The target is the response regulator rcp1, a bacterial protein given here as a sequence that may be one domain of the whole. Response regulators are the receiving half of two-component signaling, in which a partner kinase passes them a phosphate group.

Target sequence: MARAVEPTLLIVEDSPEDLEATLRALARSGRDRRIAHCADGDEALDYLRRRGRYSKPDAAPRPALVLLDLNLPGTDGREVLTEIKADESLRTIPVVVLTTSADRGDVEACYRAGASGYVQKPVAHEDLVVRMRRTEEFWLDTVEPPTPEGVGAR

The binder is a nanobody, a single antibody domain that meets its target mostly through three loops, CDR1, CDR2 and CDR3. Residues in both proteins are numbered sequentially along the chain shown.

Starting nanobody: QVQLVESGGGLVQAGGSLRLACIASGRTFSIQISAWFRQAPGKEREFVAAILVSLGIPYYGESVKGRFTISRDNAKNTVYLQMNRLKPEDTAVYFCAADHFIRLGIRPPRSYDFWGQGTQVTVSS

The two are predicted to dock like this:
């Protein structure tokens, strides 16, 4: 089976510290992953809808997984999740929330909105390494991705 | 469709400084990472430094940490490498590289899509 295209992980995160921690955790697997980063919710929606700076096809390939922080400036992560899952062309993209919030209201609201998972950012970095490895292995290495770009996805 | 052009190389005495520049043109708006690599004669390309464009986070190879500083001027689409306290073993061709994606860890050269032609740095004892 010829799979020429490497899957892309999109990380939506406004905190330099949290982005760096997430990247360090992912690097511990030793895998060379294709990662795109958006620093706020508006940029993430532009990426996913190929608008603005992302309007060229090779600049923003469809991600195989979105890691989404809830607390974002501008359009916040809860709004981003809702917009992804309301859009017929985007709703099949798995979105895993990665956030500091342990609020059960947030957890339930995100799953109702269609999140594929909800991962609380742990205090210990070694726990983050484990959680990121499991997330990466399942969504990027294990699952069959949905049909990209449009029409066949039901 | 990103072109990278390096400048600032040359001959310098040990202990001296040089500042390399890498000017990007073309479809530069979606570059996520810029980096410097170097290659000494008979050796494989070696990672020197990288910078995440979005938040300005730098990374350094162990042999240059504390002596080299990577920075970016987004308005000029230019990445700089300030090289201080140069040693003869820093002699190499220095290449600018860039990619639309962040690649984790110390990356082999093949993981970057765009490359400059390189600029020679020679450090005399």
């Amino acid at each position: 089976m010829a799979r020429a295209v490497e899957p892309t992980l999109l990380i939506v995160e406004d905190s330099p510290e949290d982005l760096e921690a997430t990247l360090r955790a992912l690097a511990r697997s030793g895998r060379d992953r294709r990662i795109a980063h958006c620093a706020d919710g508006d940029e993430a929606l532009d990426y996913l809808r190929r608008r603005g700076r992302y309007s060229k096809p090779d600049a923003a390939p469809r991600p195989a997984l979105v890691l989404l922080d809830l607390n974002l400036p501008g359009t916040d992560g809860r709004e981003v999740l809702t917009e992804i899952k309301a859009d017929e062309s985007l709703r099949t993209i798995p979105v895993v929330v990665l956030t500091t919030s342990a609020d059960r209201g947030d957890v339930e609201a995100c799953y109702r909105a269609g999140a594929s998972g909800y991962v609380q950012k742990p205090v210990a970095h070694e726990d983050l390494v484990v959680r990121m490895r499991r997330t990466e292995e399942f969504w990027l290495d294990t699952v069959e991705p949905p049909t990209p770009e449009g029409v066949g996805a039901r | 469709q990103v072109q990278l052009v390096e400048s600032g190389g040359g001959l310098v005495q040990a202990g001296g400084s040089l500042r390399l520049a890498c000017i990007a043109s073309g479809r530069t708006f979606s570059i996520q990472i810029s980096a410097w690599f170097r290659q000494a004669p008979g050796k494989e390309r070696e990672f020197v430094a990288a910078i995440l464009v979005s938040l300005g986070i730098p990374y350094y190879g162990e042999s240059v940490k504390g002596r080299f500083t990577i920075s970016r001027d987004n308005a000029k689409n230019t990445v700089y490498l300030q090289m201080n306290r140069l040693k003869p073993e820093d002699t190499a061709v220095y290449f600018c590289a860039a990619d639309h994606f962040i690649r984790l860890g110390i990356r082999p050269p093949r993981s970057y899509d765009f490359w400059g032609q390189g600029t020679q740095v020679t450090v005399s004892s």

The site combines a helix, the edge of a strand and nearby loops. Target residues P16, L19, L23, L26 and A27 offer greasy surface beside the strand residues I35, A36 and H37. Charge surrounds them: E6, E20 and D32 are acidic, while R33, R34 and K56 are basic. In the starting model, CDR3 lies along the strand and the helix, CDR2 reaches P16, L19 and H37, and CDR1 sits near H37 and the loop around K56 and A59.

All structures and outcomes here are computed, not measured, so every effect on binding is a prediction. Each trial changes the template, meaning the best design so far.

## Trial 1: Q32V

Problem: Q32 sits in CDR1, facing the target's strand. What happens when this polar side chain becomes valine, which is smaller and purely greasy?

Solution: Q32V underperforms the template in silico, so Q32 stays. Glutamine's side chain hydrogen-bonds to the backbone of target H37 and rests against A36 and H37. Valine keeps no lasting contact, and the modeled pose shifts, costing S54 its hydrogen bond to H37. A likely reason is that valine cannot replace the lost hydrogen bond.

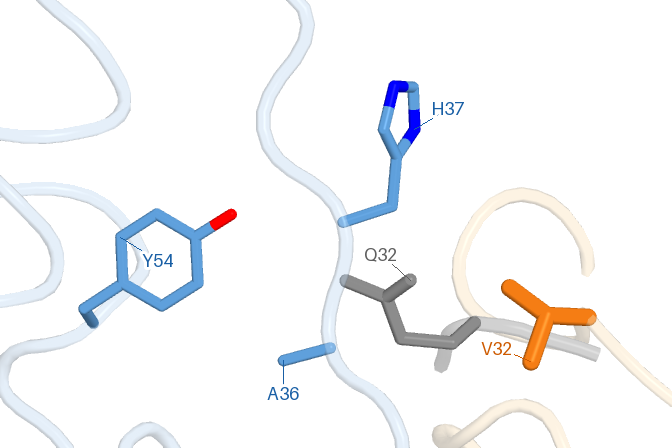
Q32V in close-up, with the old side chain in gray, the new one in orange and target residues A36, H37 and Y54 in blue. Only one of the repeated predictions is pictured each time, with dashes for its possible hydrogen bonds; the text goes by what most predictions agree on, which may be fewer bonds.

## Trial 2: S30N/L104E

Problem: Two mutations arrive together. S30N lengthens a polar side chain in CDR1, and L104E swaps a greasy CDR3 residue for an acidic one. How does the pair fare?

Solution: The pair is a better predicted binder than the template, and both mutations are carried forward. N30 hydrogen-bonds to the backbone of target A59, which S30 only touched. L104 nestled among L23, L26, A27 and I35; E104 keeps A27, meets G30 and D32, and hydrogen-bonds to the backbone of D32. A backbone pairing with R33 also appears. The new polar contacts may explain the gain, but the trial cannot say which mutation earns it.

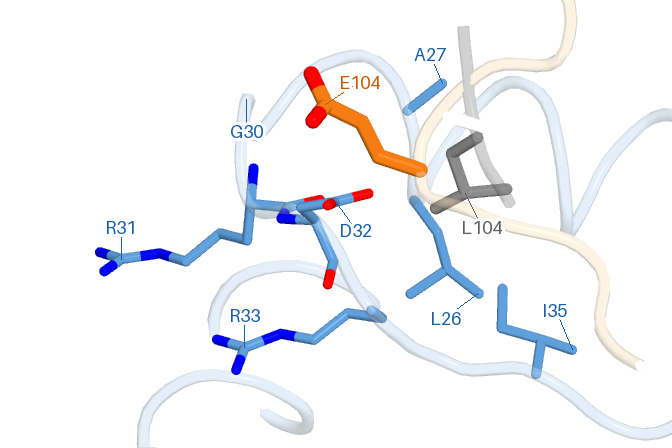
L104E in close-up, with target residues L26, A27, G30, R31, D32, R33 and I35.

## Trial 3: Y59T

Problem: Y59 lies at the far end of CDR2, near the target's helix. Can the small, polar threonine stand in for its large aromatic ring?

Solution: Y59T is a poorer predicted binder, and the template keeps Y59. The tyrosine lies against target E20, whereas threonine makes no lasting contact. I57 picks up E20 instead, but E104 loses its hydrogen bond to the backbone of D32. Threonine is probably just too short to cover the surface that tyrosine did.

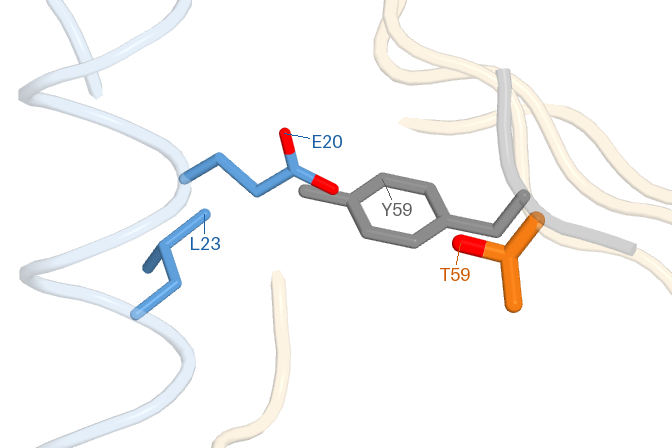
Y59T in close-up, with target residues E20 and L23.

## Trial 4: E104T

Problem: Position 104 in CDR3 now holds glutamate. What if it becomes threonine, which is shorter and uncharged but still able to hydrogen-bond?

Solution: E104T is predicted to stabilize the complex relative to the template, so T104 is carried forward alongside N30. E104 sat against A27, G30 and D32. T104 touches L26, A27, R33 and I35, and its side chain hydrogen-bonds to the backbone of R31 and R33. The backbone pairing with R33 survives. One plausible reason is that threonine removes a negative charge from beside the acidic D32.

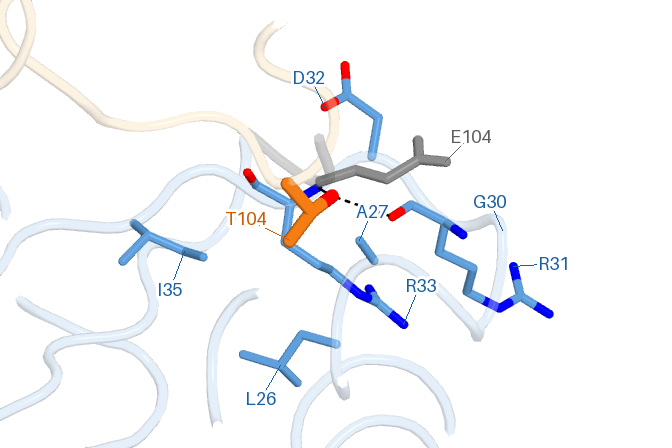
E104T in close-up, with target residues L26, A27, G30, R31, D32, R33 and I35.

## Trial 5: F101Y

Problem: F101 is a greasy aromatic residue in CDR3, set against the target's strand. Does adding a hydroxyl group, which makes it tyrosine, help or hurt?

Solution: Predicted affinity is lower with F101Y, and F101 stays. Phenylalanine touches R34, I35 and P61; tyrosine keeps R34 and P61 but loses I35. Elsewhere, I57 loses its contact with E20. The added polar group is probably a poor match for greasy surroundings.

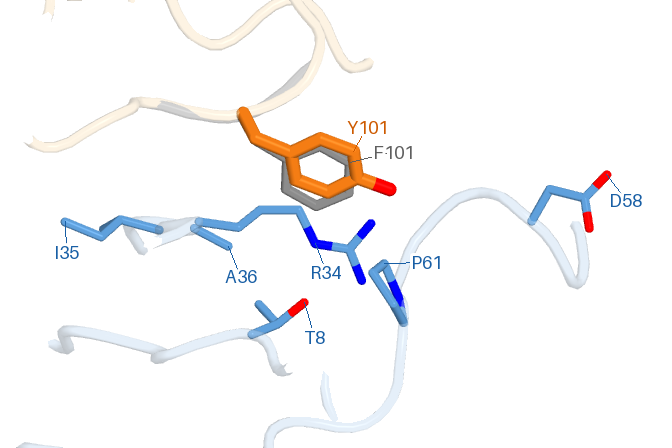
F101Y in close-up, with target residues T8, R34, I35, A36, D58 and P61.

## Trial 6: R103Y

Problem: R103 is a positively charged CDR3 residue near acidic and basic target side chains. What does it cost to replace it with an uncharged aromatic?

Solution: R103Y is predicted to be tolerated, ranking about level with the template, and it is not adopted. Arginine's salt bridge with target E6 disappears, but tyrosine still rests against D32 and R34. Next door, the backbone of T104 gains a hydrogen bond to D32. The ring's contacts may roughly offset the lost charge pairing.

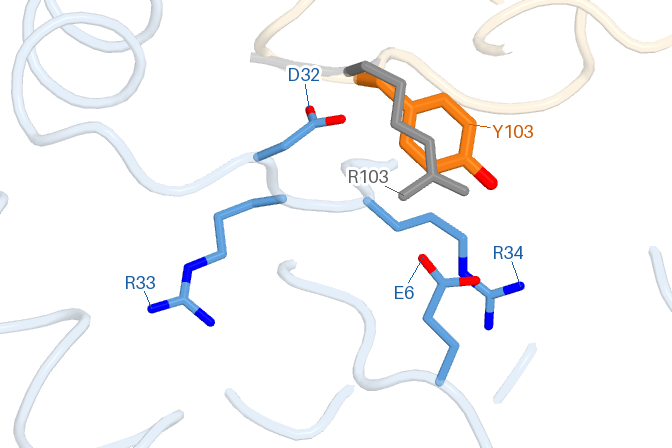
R103Y in close-up, with target residues E6, D32, R33 and R34.

## Trial 7: F29Y/I57T

Problem: Here CDR1 and CDR2 change together. F29Y adds a hydroxyl to an aromatic ring, and I57T trades a branched greasy side chain for a smaller polar one. Does the interface hold up?

Solution: The double mutant underperforms in silico, and neither mutation is kept. F29 touches R53, K56 and A59, and Y29 loses R53. I57 sits against P16, L19 and E20, while T57 has only faint contact with P16 and E20. Lost greasy contact is a reasonable suspect, but the two effects cannot be separated.

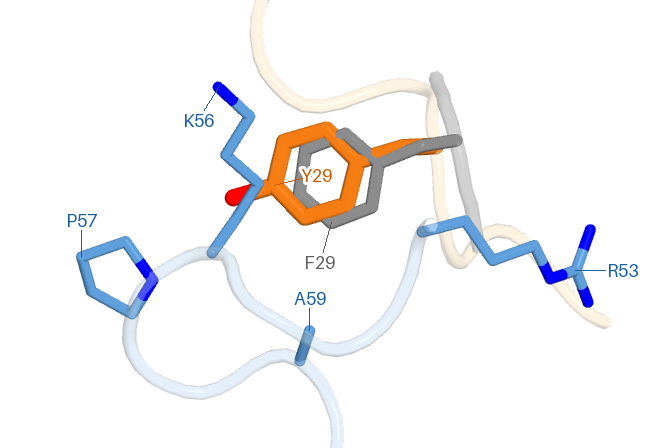
F29Y in close-up, with target residues R53, K56, P57 and A59.

## Trial 8: S54K

Problem: S54 is a short polar residue in CDR2, facing the strand residue H37. What happens if it becomes lysine, with its long, positively charged side chain?

Solution: S54K outperforms the template in silico and is carried forward with N30 and T104. S54 hydrogen-bonds to H37. K54 hydrogen-bonds to the backbone of H37 and reaches further, touching A39 and forming a salt bridge with E43. The new pairing of opposite charges probably drives the gain. It comes despite some losses in CDR1, including N30's hydrogen bond to the backbone of A59.

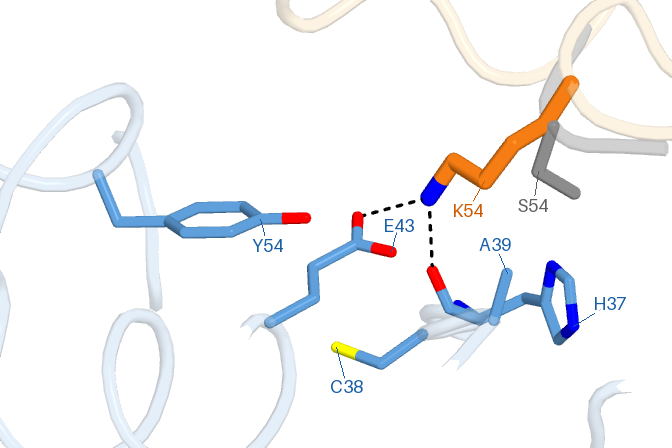
S54K in close-up, with target residues H37, C38, A39, E43 and Y54.

## Trial 9: L55F

Problem: L55 sits in CDR2 over the start of the target's helix. Does a larger, aromatic side chain make more of this spot?

Solution: L55F neither helps nor hurts in the predictions, so the template stays as it is. Leucine touches P16 and H37, and phenylalanine spreads over D14, P16, L19, H37 and A39. Meanwhile K54 loses its packing against E43, and I57 loses L19. The wider contact may simply be paid for by those neighbors.

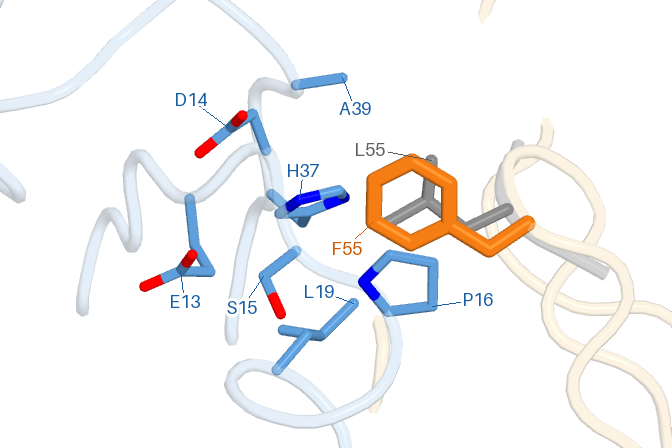
L55F in close-up, with target residues E13, D14, S15, P16, L19, H37 and A39.

## Trial 10: R103Y

Problem: R103Y returns, this time in a template that carries K54. Does the swap from charged to aromatic behave differently in CDR3 now?

Solution: Predicted affinity is essentially unchanged, and R103 remains. This time arginine gives up salt bridges with both E6 and D32. Tyrosine touches R3, D32 and R34, and the backbones of T104 and G105 each gain a hydrogen bond to D32. As before, new contacts seem to balance the lost charge pairs.

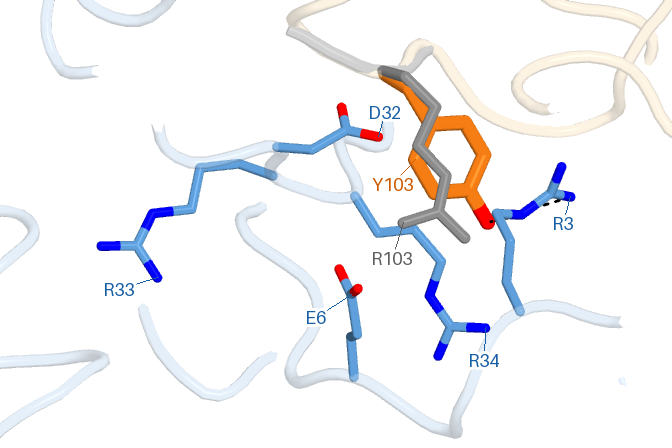
R103Y in close-up, with target residues R3, E6, D32, R33 and R34.

## Trial 11: T104F

Problem: T104 lies in CDR3 between the helix and the strand. Would a large greasy ring use this spot better than a small polar residue?

Solution: T104F is predicted to be strongly damaging, and T104 stays. Phenylalanine does touch L23, L26, A27 and I35. However, it loses threonine's side-chain hydrogen bonds to the backbone of R31 and R33, along with the backbone pairing to R33. The ring is probably too bulky to let the loop keep those bonds.

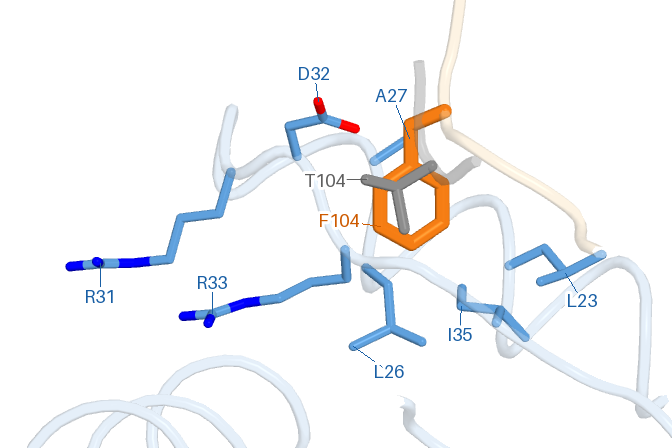
T104F in close-up, with target residues L23, L26, A27, R31, D32, R33 and I35.

## Trial 12: Q32D/R103Y

Problem: Q32D puts a shorter, negatively charged side chain in CDR1, while R103Y removes a positive charge from CDR3. What do they do together?

Solution: The pair is a poorer predicted binder, and neither mutation is adopted. Q32 loses its hydrogen bond to the backbone of H37, and D32 of the binder only grazes A36 and H37. Y103 drops the salt bridges to target E6 and D32 but still touches D32 and R34. Since R103Y alone ranks about level with this template, suspicion falls on the shorter aspartate, though Q32D is never tested alone.

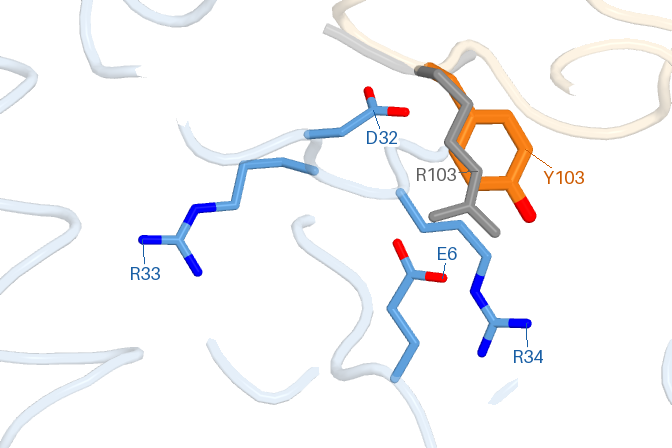
R103Y in close-up, with target residues E6, D32, R33 and R34.

## Trial 13: T104Y

Problem: Tyrosine is as broad as phenylalanine but carries a hydroxyl group. How does it fare at position 104 in CDR3?

Solution: T104Y is a far poorer predicted binder, so T104 stays. Tyrosine hydrogen-bonds to E20 and touches L23, R24 and A27. Threonine's contacts with L26, R33 and I35 go, as do all its hydrogen bonds to the backbone of R31 and R33. Bulk is again the likely problem, and the hydroxyl does not rescue it.

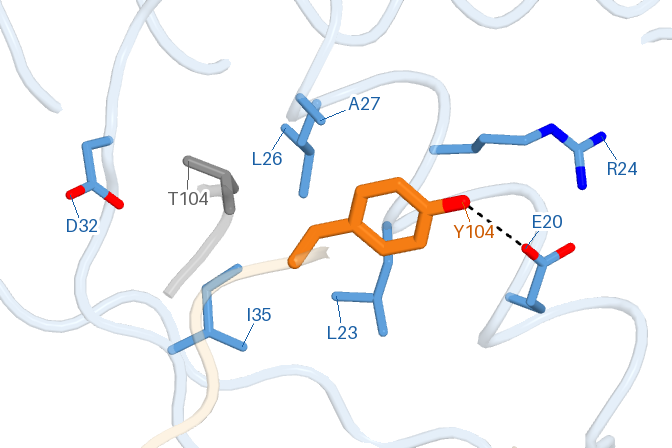
T104Y in close-up, with target residues E20, L23, R24, L26, A27, D32 and I35.

## Trial 14: I102F

Problem: I102 is a greasy CDR3 residue beside the strand. What if its compact, branched side chain becomes a flat, larger ring?

Solution: Predicted affinity is far lower with I102F, and I102 is retained. The contacts do not readily explain this. Phenylalanine still meets L23 and I35, adds H37 and keeps the backbone pairing with I35. The one local loss is T104's contact with I35. Perhaps the larger ring fits poorly, but that is a guess.

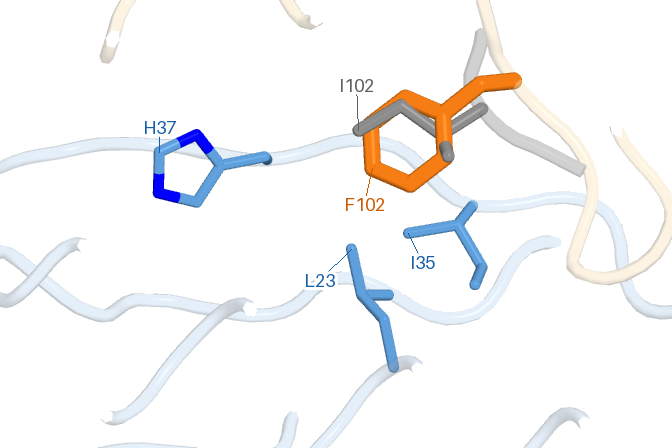
I102F in close-up, with target residues L23, I35 and H37.

## Trial 15: F101D

Problem: F101 in CDR3 has basic R34 close by. Can a small, negatively charged aspartate take the place of the ring?

Solution: F101D is predicted to destabilize the complex badly, and F101 stays. Aspartate does form a salt bridge with R34, but contacts with I35, A36 and P61 vanish, and T104 loses R33 and I35. One salt bridge probably cannot make up for so much lost greasy contact.

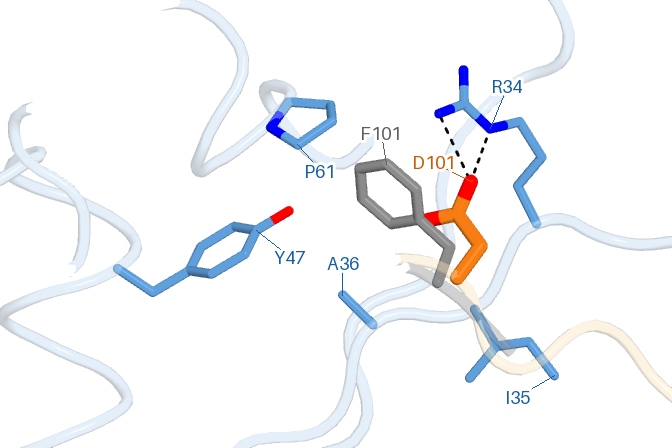
F101D in close-up, with target residues R34, I35, A36, Y47 and P61.

## Trial 16: L55F/P108N

Problem: L55F in CDR2 comes back, now joined by P108N, which swaps a rigid proline for a polar residue late in CDR3. Does the combination change the picture?

Solution: The pair is predicted to be tolerated, on a par with the template, and is not carried forward. F55 again spreads over D14, P16, L19, H37 and A39, while K54 loses its packing on E43 and I57 loses L19. Position 108 has no lasting contact before or after, which fits its apparent lack of influence.

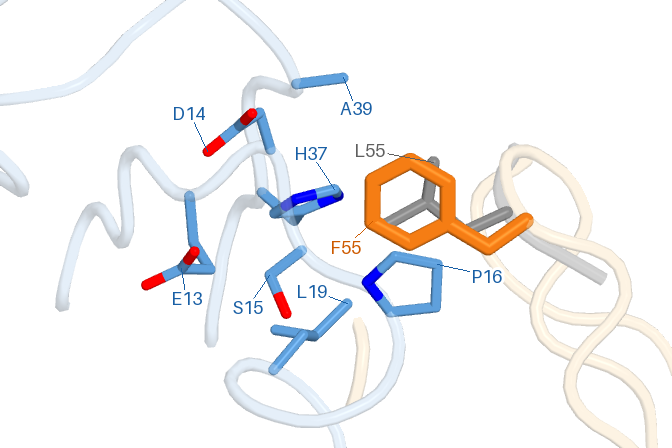
L55F in close-up, with target residues E13, D14, S15, P16, L19, H37 and A39.

## Trial 17: R103Y/R110S

Problem: Both mutations remove a positive charge from CDR3. R103Y brings in a ring, and R110S leaves a small polar side chain. What does the loop lose?

Solution: The double mutant falls far behind the template in silico, and both arginines stay. Y103 loses the salt bridges with E6 and D32 but touches D32, R33 and R34. R110 has no lasting target contact, and neither does S110. R103Y alone is tolerated, so R110S or the combination looks responsible, yet the contacts do not show why.

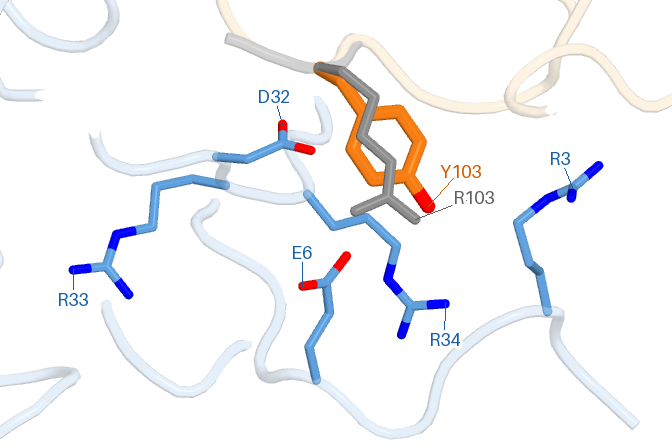
R103Y in close-up, with target residues R3, E6, D32, R33 and R34.

## Trial 18: Y59K/I102L

Problem: Y59K replaces a CDR2 ring with a long positive side chain near acidic E20, and I102L makes a subtle change of shape in CDR3. Can the interface absorb both?

Solution: The pair is predicted to be highly damaging, and the template stands. K59 makes no lasting contact, so tyrosine's packing against E20 is lost. L102 keeps isoleucine's contacts with L23 and I35 and the backbone pairing with I35. Losing the tyrosine may contribute, as Y59T also ranks worse, but the contacts do not account for so large a drop.

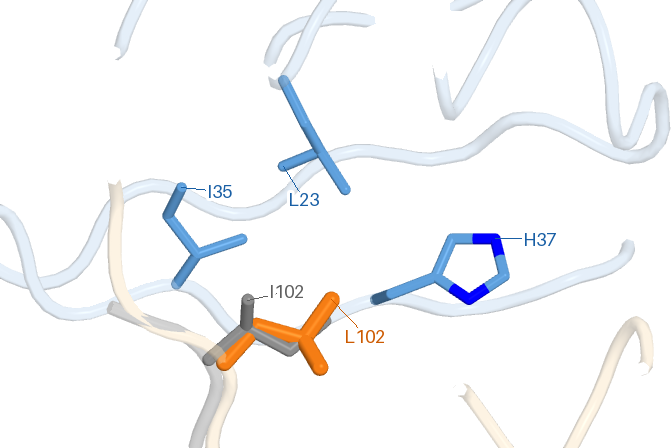
I102L in close-up, with target residues L23, I35 and H37.

## The final design

The best design carries S30N, S54K and L104T, and is a far better predicted binder than the starting nanobody.

Final nanobody: QVQLVESGGGLVQAGGSLRLACIASGRTFNIQISAWFRQAPGKEREFVAAILVKLGIPYYGESVKGRFTISRDNAKNTVYLQMNRLKPEDTAVYFCAADHFIRTGIRPPRSYDFWGQGTQVTVSS

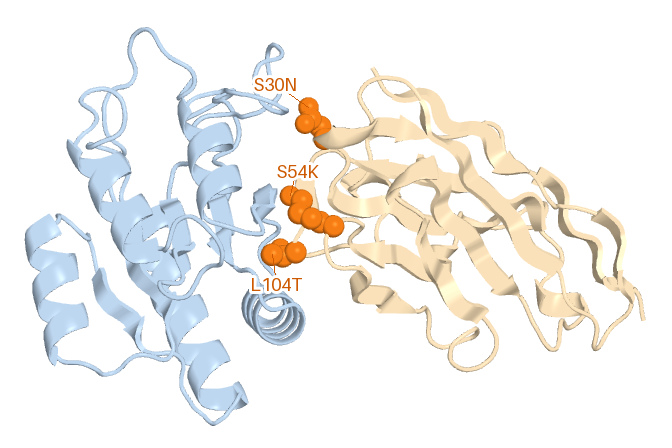
The whole final complex, with the target in pale blue, the nanobody in pale orange and the side chains changed from the start (S30N, S54K and L104T) as orange spheres.

## What this target wants from a binder

The predictions favor a CDR3 that pairs with the target's strand and fills the groove beside it with carefully sized side chains. Position 104 favors a small residue that can hydrogen-bond: threonine beats glutamate, and both bulky aromatics fare far worse. Position 101 favors a purely greasy ring against I35, A36 and P61, since neither an added hydroxyl nor a charge is a good trade. Position 102 favors isoleucine. Phenylalanine is strongly disfavored there, while leucine was seen only alongside Y59K.

In CDR2, the predictions favor a long positive side chain at 54 to reach E43, and tyrosine at 59 to cover E20. In CDR1, they favor glutamine at 32, whose hydrogen bond to the backbone of H37 is lost in both replacements, though aspartate was tried only in a pair. Asparagine at 30 arrived with another change, so its own value is unproven. The same doubt covers F29 and I57, which were altered only together.

Some positions look flexible. Position 55 accepts leucine or phenylalanine, and 103 accepts arginine or tyrosine. R110 deserves caution despite touching nothing on the target, because the one design that lost it, along with R103, ranked far worse.

What to avoid, on these predictions, is bulk at 104, polarity or charge at 101, and short side chains at 59. A new contact is not enough by itself: several disfavored mutations gained one while losing better-matched chemistry.